# A minibinder against TagF

The target is the type VI secretion system-associated protein TagF from Shimia.

Target sequence: MVSDHAPAYQETTGFFGKVPGAGDFVARGLSPGVRGVLDRFLTTKLGQAAHQPERWPKGGIRAAITGPSGPLLLCVVPSLDAHKRAFPVAACVALNKADQTAADAWAEAVIDPLWHEDQVEALYEALRTAPKPASSETPISVPTLWQDQTAPQDPDQAIRELF

Starting binder: SLREEIKRILSYFKENDPDDYRKLEKSMKNGDADKFVELALKLVGRYAEAMGPSAEEAQDLYVMLFLFFRRYVVSSESAERLQ

Computed backbone of the complex, before any changes:
């Protein structure tokens, strides 16, 4: 028996991004390599959009993307750091073969902390208790991006339509 | 802190633009994002003209104020879902 209980790949919800109570980028609860994937995705796709926070849906921007050890599910809102530098914050969990209904149920569990928690540890404590998304026989394709009440789309197309 | 900076800027609006500040407060209470955006941009613009922030710094102040607004509105609506 292996005595080491390595955590399952992104089984609990972590996050990366900017939080008002921190002076720079922060990450919590992310499996190896996941922070780098989130940083690249946010920087290339959504970083500039944080300067237009009024265009973001109240339910956040939701996405399924390729991760280093399997597909990831994200829920993303605009944010800023303690120095007013705008950049998003993204909650992240393993996709776990979720369909859109299961992914949206997870997003609904994380959306409040993402919008409201301005302190790093309070945000992480709230996120890590979110139930992981249930598996489905028809999982969301990867990559895809959507908002609450909309169908998953190609991420570049969806972002162009929002911003 | 951003909380202290928000307090200072809102106090400035209240002192110097009391009617528009009252409307801004009402838009927050009502969750009226369109009205909040209109008033926040107007008030930040006047603040920048009077106090010297560049256009870029004014945009940062607007982003800060909008995120402050959104945090309170979203929290209220989501709490109802949890009953």
């Amino acid at each position: 028996m292996v005595s080491d209980h390595a955590p399952a790949y992104q089984e609990t919800t972590g996050f990366f991004g900017k939080v008002p109570g921190a002076g720079d980028f922060v990450a919590r609860g992310l499996s190896p390599g996941v922070r780098g994937v989130l940083d690249r995705f946010l920087t290339t796709k959504l970083g500039q959009a944080a300067h237009q926070p009024e265009r973001w849906p109240k339910g956040g921007i939701r996405a399924a993307i390729t991760g280093p050890s399997g597909p990831l599910l994200l829920c993303v809102v605009p944010s800023l750091d303690a120095h007013k530098r705008a950049f998003p914050v993204a909650a992240c969990v393993a996709l776990n073969k979720a369909d859109q209904t299961a992914a949206d149920a997870w997003a609904e569990a994380v959306i409040d902390p993402l919008w409201h928690e301005d302190q790093v540890e309070a945000l992480y404590e709230a996120l890590r208790t979110a139930p992981k998304p249930a598996s489905s026989e028809t999982p969301i394709s990867v990559p895809t991006l959507w908002q609450d009440q909309t169908a998953p789309q190609d991420p570049d197309q969806a972002i162009r339509e929002l911003f | 802190s951003l909380r202290e900076e928000i307090k200072r800027i809102l106090s400035y609006f209240k002192e110097n633009d009391p009617d528009d500040y009252r409307k801004l407060e009402k838009s927050m209470k009502n969750g009226d994002a369109d009205k909040f955006v209109e008033l926040a941009l107007k008030l930040v613009g006047r603040y920048a003209e009077a106090m010297g922030p560049s256009a870029e710094e004014a945009q940062d102040l607007y982003v800060m104020l909008f995120l402050f607004f959104r945090r309170y509105v979203v929290s209220s609506e989501s709490a109802e879902r949890l009953q």

Every structure and binding outcome here is a prediction, with no experimental measurement behind it.

## Helices 1 and 4 of the binder

The first mutant is L2E+R71F. In the starting design, our template, Leu2 rests against the target's Pro20, Leu80, Ala82 and Lys84, while Arg71 hydrogen-bonds to the backbone of target Trp115 and His116 and forms a salt bridge with Asp118. The predicted consequence for complex formation is a large loss. Glu2 sits near the like-charged Asp118, and Phe71 keeps only a contact with His116. Asp118 trades a positive partner for a negative neighbor, which probably hurts.

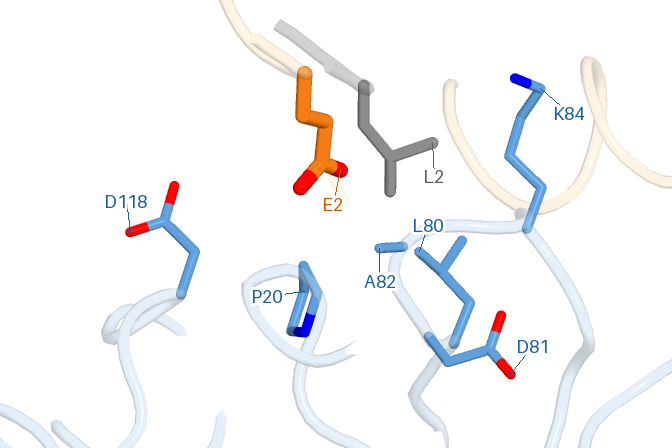
L2E near Pro20, Leu80, Lys84 and Asp118, with the old side chain gray, the new one orange and target residues blue. Dashes in these pictures mark polar contacts in a single prediction; only those that persist from model to model count as bonds in the text.

In R3H+V63Y, the outgoing Arg3 pairs with the target's Asp118, and Val63 lies against its His51 and Pro53. Here's the deal: the mutant is predicted to bind far worse. It has no reliable docked arrangement, so there are no contacts to interpret, though I suspect tyrosine is too bulky for the valine's place.

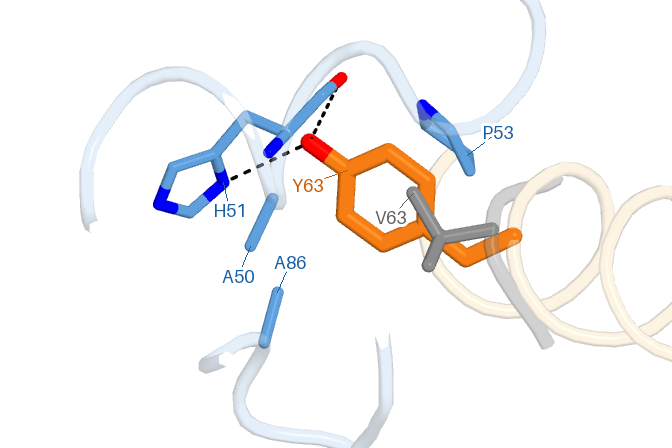
V63Y with target Ala50, His51, Pro53 and Ala86.

R3N+E77Q replaces two salt-bridging residues: Arg3, paired with target Asp118, and Glu77, paired with target Lys58. My read of the prediction is probably no real difference, and the template stays. Neither amide finds a lasting partner, so these bridges seem dispensable here. That also points toward Tyr63 as the trouble in the previous mutant.

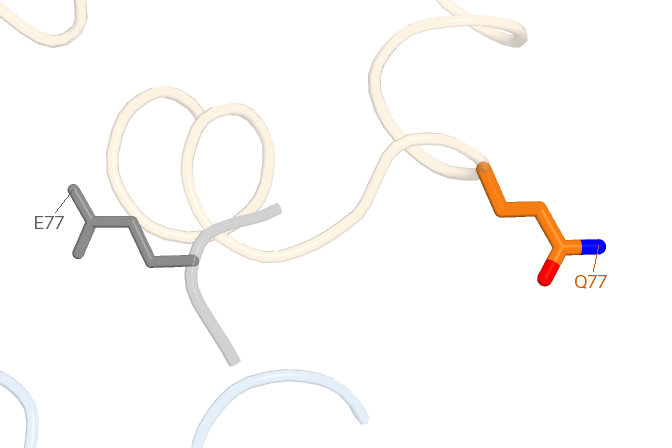
E77Q, with the old binder laid onto the new pose and no target residue close enough to draw.

L2V+E5F alters Leu2, on the target's Pro20 and Leu80 patch, and Glu5, which lies along target Lys84 and pairs with its charge. The predicted outcome is a loss of affinity. Val2 reaches only Leu80. Phe5 touches Lys84 but cannot form a salt bridge, and the binder's Asp60 and Leu61 also lose that lysine. A looser hold on Lys84 may be responsible.

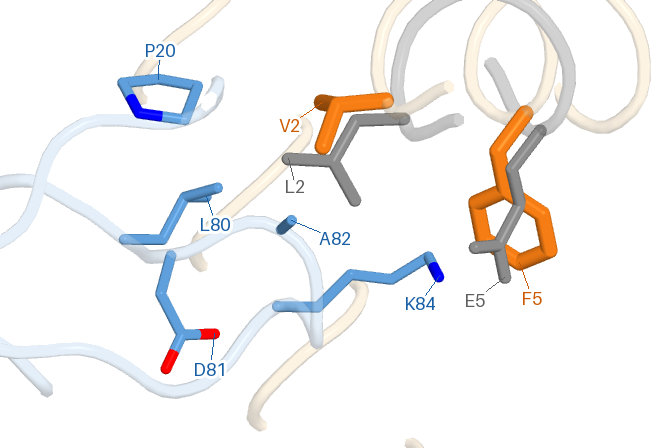
L2V and E5F near target Pro20, Leu80, Ala82 and Lys84.

E5S+R70K changes the same Glu5, along with Arg70, which lies against the target's Lys58 and Trp115. Against the template, this is a large predicted regression. Ser5 hydrogen-bonds to Lys84 without pairing charges, and Lys70 keeps Trp115 but loses Lys58. Either could matter, and preserving the positive charge at 70 does not save the mutant.

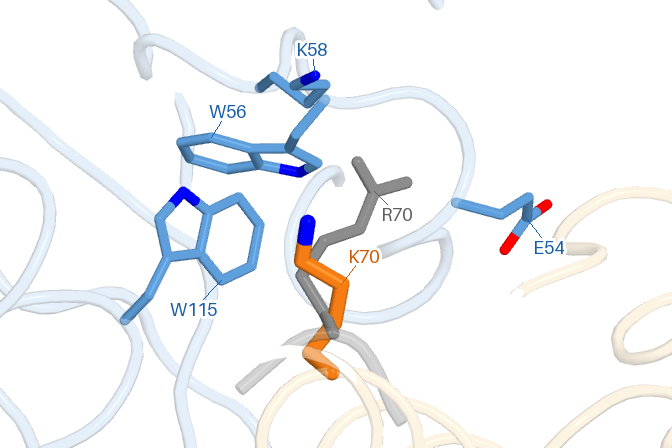
R70K among target Glu54, Trp56, Lys58 and Trp115.

## The target's Glu54 and Trp115 patches

F66N+V74R replaces Phe66, which covers target Pro53 and Glu54, and Val74, which meets target Trp115 and His116. The modelled pair is likely very detrimental to binding. Yet Asn66 gains a hydrogen bond to Glu54, and Arg74 forms salt bridges with the target's Glu108 and Asp112, touching Ile111 and Trp115 while leaving His116. My inference is that exposed polar interactions do not repay the lost hydrophobic cover.

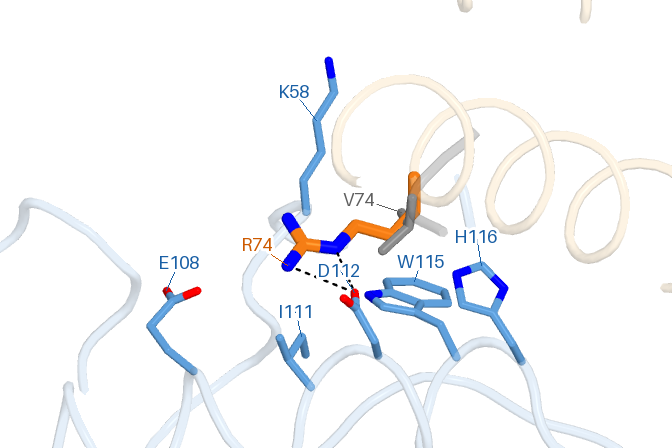
V74R with target Glu108, Ile111, Asp112, Trp115 and His116.

A33K+V74I changes Ala33 in helix 3, which has no consistent target contact, and again the Val74 beside target Trp115 and His116. The consequence for the complex is a predicted gain, and this becomes the template. Lys33 reaches the target's Glu54 and hydrogen-bonds to its backbone, while Ile74 keeps the valine's partners with a little more nonpolar surface. Both plausibly help, but I cannot divide the credit.

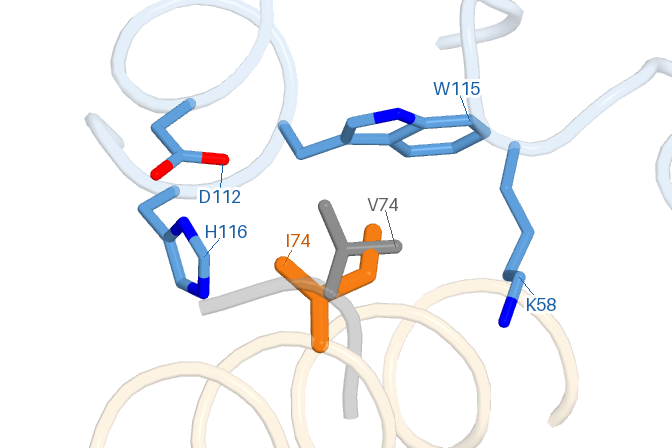
V74I beside target Trp115 and His116, with Lys58 and Asp112.

## Around the target's Lys84 and His51

In E5D+D60G, both outgoing residues, Glu5 and Asp60, touch the target's Lys84, with Glu5 making the salt bridge. This one is predicted to bind better, so both substitutions join the template. Asp5 preserves the bridge, and Gly60 only grazes target Leu80 and Lys84. The binder's Val63 gains target Leu80 and Ala86, and its Gln59 settles against His51, although Leu2 loses Leu80 and Lys84. Perhaps the smaller residues let helix 4 sit more snugly.

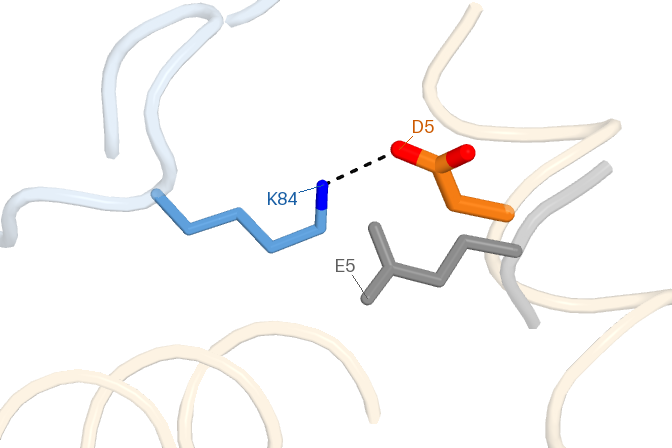
E5D and the target's Lys84.

L2F+Q59D replaces Leu2, now touching only target Pro20, and Gln59, beside target His51. I read the prediction as probably no change, so neither is kept. Phe2 contacts Pro20 and Asp118, and Asp59 adds a hydrogen bond to His51. Both positions appear to have some latitude, and extra contacts need not improve a design.

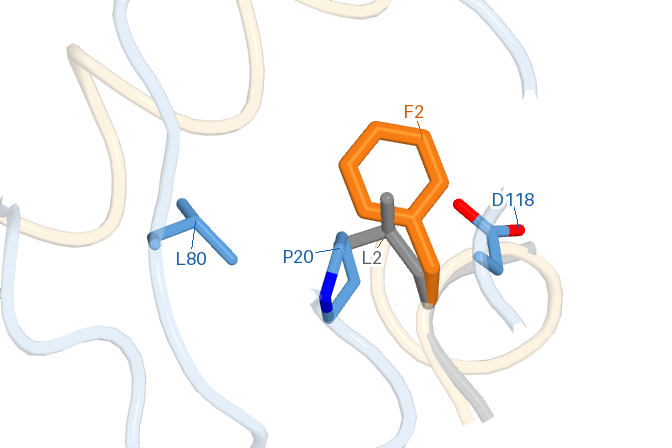
L2F with target Pro20, Leu80 and Asp118.

D5Y+V63I alters Asp5, the partner of target Lys84, and Val63, nestled among target His51, Pro53, Leu80 and Ala86. The prediction is weaker affinity. Tyr5 touches Lys84 without a salt bridge, and the binder's Leu61 loses that lysine. Ile63 loses Ala86 despite being larger. The missing charge, a poorer fit at 63, or both could explain it.

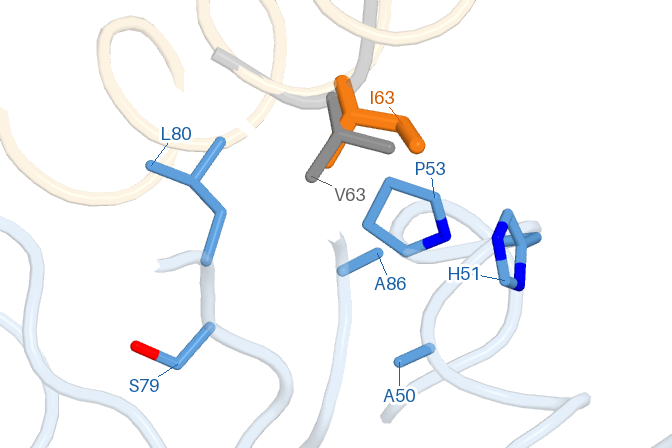
V63I among target His51, Pro53, Leu80 and Ala86.

## Along helix 4 and its neighbors

R70A+E77M removes Arg70, which in this template hydrogen-bonds to the target's Trp56 backbone and lies against Lys58 and Trp115, and Glu77, paired with Lys58. The modelled binding falls far behind the template's. Ala70 retains only Trp115, and Met77 hardly reaches Lys58. Since the bridge from 77 was expendable earlier, I suspect the arginine is the greater loss.

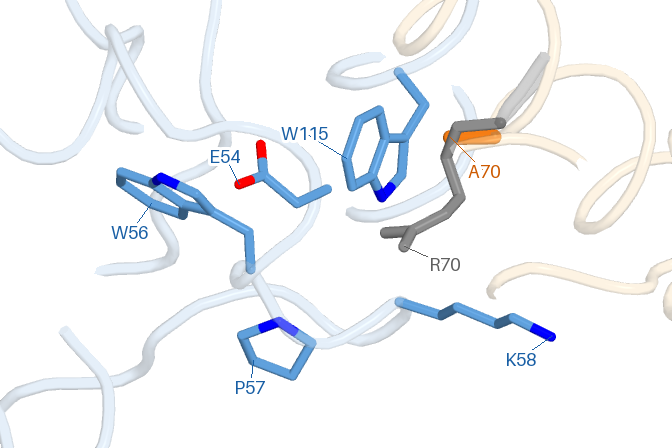
R70A with target Trp56, Pro57, Lys58 and Trp115.

R70K+R71L replaces that same Arg70 and also Arg71, which engages the target's Trp115 backbone, His116 and Asp118. The pair is expected to be detrimental to binding. Lys70 touches only Trp115 and Leu71 only His116, so the backbone hydrogen bonds and the salt bridge are gone. Arginine's reach and its hydrogen-bonding guanidinium group seem hard to replace here.

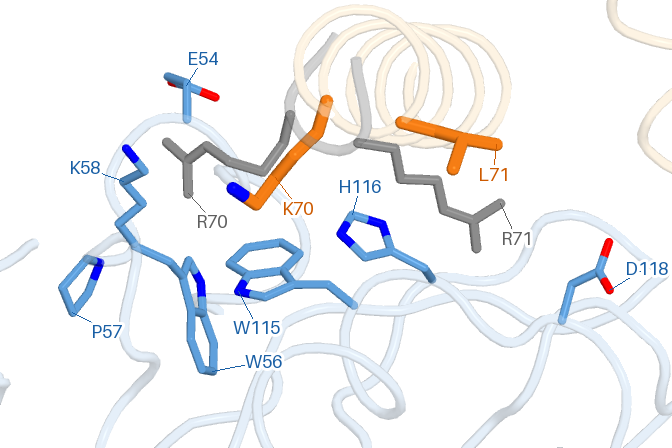
R70K and R71L near target Trp56, Lys58, Trp115, His116 and Asp118.

K33Q+L67Y changes Lys33, bonded to the target's Glu54 backbone, and Leu67, seated against target Pro78, Ser79, Leu80 and Trp115. For complex formation, the computed result is a loss. Gln33 keeps the hydrogen bond, though not the charge. Tyr67 leaves Pro78 and Ser79, reaches Pro20 and bonds to the Trp115 backbone. The ring may simply not fit the leucine's seat.

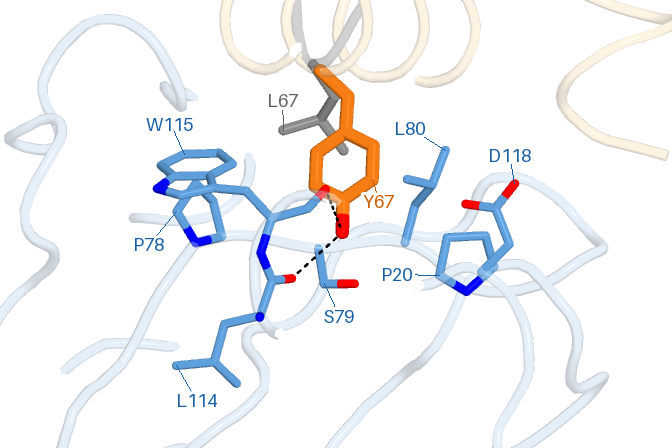
L67Y with target Pro20, Pro78, Ser79, Leu80 and Trp115.

F66M+E77Q revisits Phe66, over target Pro53 and Glu54, and Glu77, paired with target Lys58. The upshot is far worse predicted binding. Met66 keeps the same neighbors and Gln77 hydrogen-bonds to Lys58, so the contacts explain little. E77Q was tolerated alongside R3N on the earlier template, which suggests that position 66 needs the flat aromatic ring.

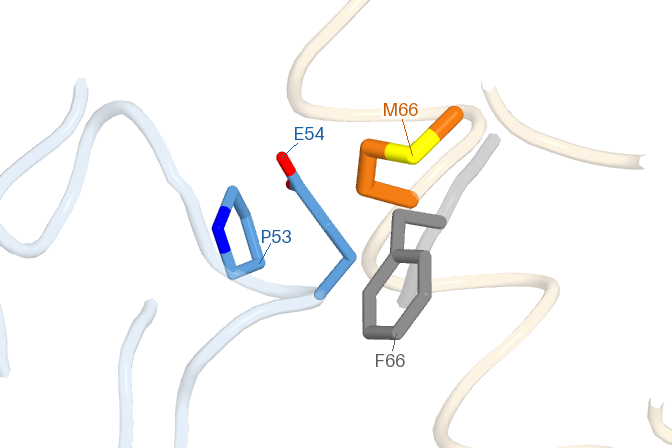
F66M against target Pro53 and Glu54.

L61R+L67V replaces Leu61, which touches target Lys84, and Leu67, in its seat between target Pro78, Leu80 and Trp115. My read of the model is probably a large loss of affinity. No dependable binding arrangement emerges. Arginine could repel Lys84 and valine could underfill the seat, but both ideas are conjecture.

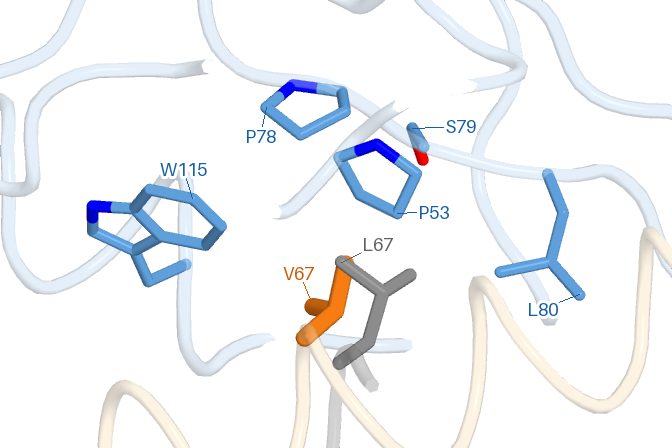
L67V with target Pro53, Pro78, Ser79, Leu80 and Trp115.

D5N+I74E changes Asp5, paired with target Lys84, and Ile74, against target Trp115 and His116. The predicted outcome is reduced affinity. Asn5 touches Lys84 but loses the salt bridge. Glu74 hydrogen-bonds to His116 and leaves Trp115, while the binder's Leu67 loses target Pro78 and Leu80. The mutant probably pays for less charge pairing, less nonpolar packing, or both.

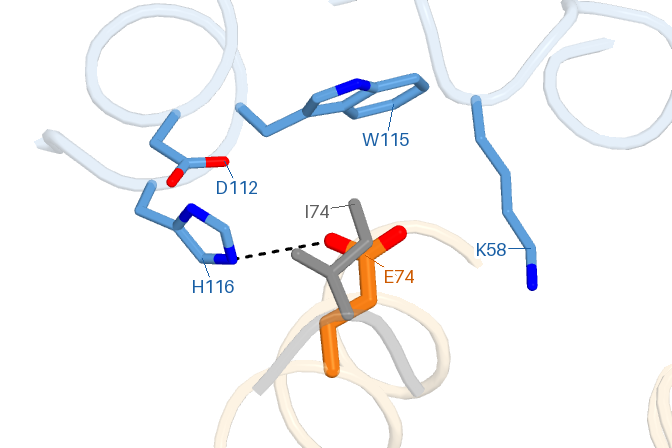
I74E near target Lys58, Asp112, Trp115 and His116.

K14Q+S75D alters Lys14, which has no persistent target contact, and Ser75, which hydrogen-bonds to target His116. Predicted binding is about level with the template, which stays. Gln14 remains uninvolved and Asp75 preserves the hydrogen bond, so the indifference makes sense.

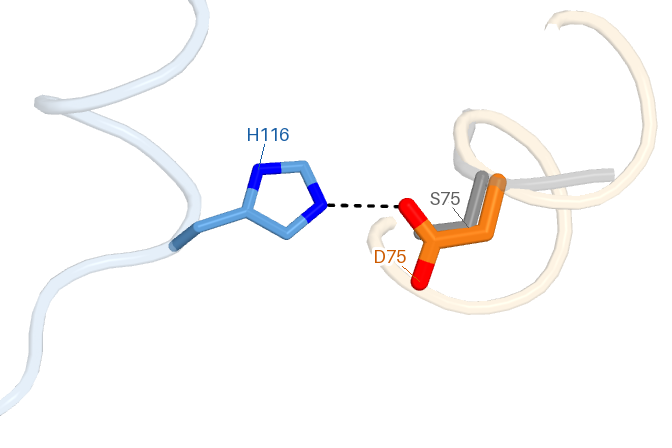
S75D beside the target's His116.

## The whole interface

The best design is E5D+A33K+D60G+V74I, predicted to bind better than the start and with a confidently modelled interface.

Final binder: SLREDIKRILSYFKENDPDDYRKLEKSMKNGDKDKFVELALKLVGRYAEAMGPSAEEAQGLYVMLFLFFRRYVISSESAERLQ

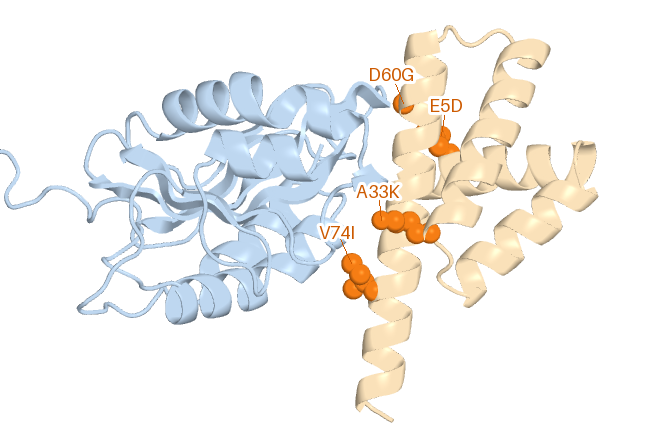
The whole final complex, with the target pale blue, the binder pale orange and side chains that differ from the start as orange spheres.

Because substitutions came in pairs, preferences at single positions are inferences. The predictions favor a well-fitted hydrophobic face on the binder's helix 4: compact Val63 among the target's His51, Pro53, Leu80 and Ala86, aromatic Phe66 over Pro53 and Glu54, Leu67 between Pro78 and Trp115, and Ile74 against Trp115 and His116. Larger residues at 63, resizing 67, losing the ring at 66 and charging 74 all accompany predicted losses.

Around that face, the models favor arginine at binder positions 70 and 71, bonding to the backbone of target Trp56 and Trp115, with Arg71 also pairing with Asp118. They favor an acid at 5 and leucine at 61 beside target Lys84, glycine at 60 together with Asp5, and lysine at 33 reaching target Glu54. Binder positions 3, 14, 59, 75 and 77 look more forgiving. Position 2 accepts leucine or phenylalanine, but an acid there, close to the target's Asp118, is best avoided.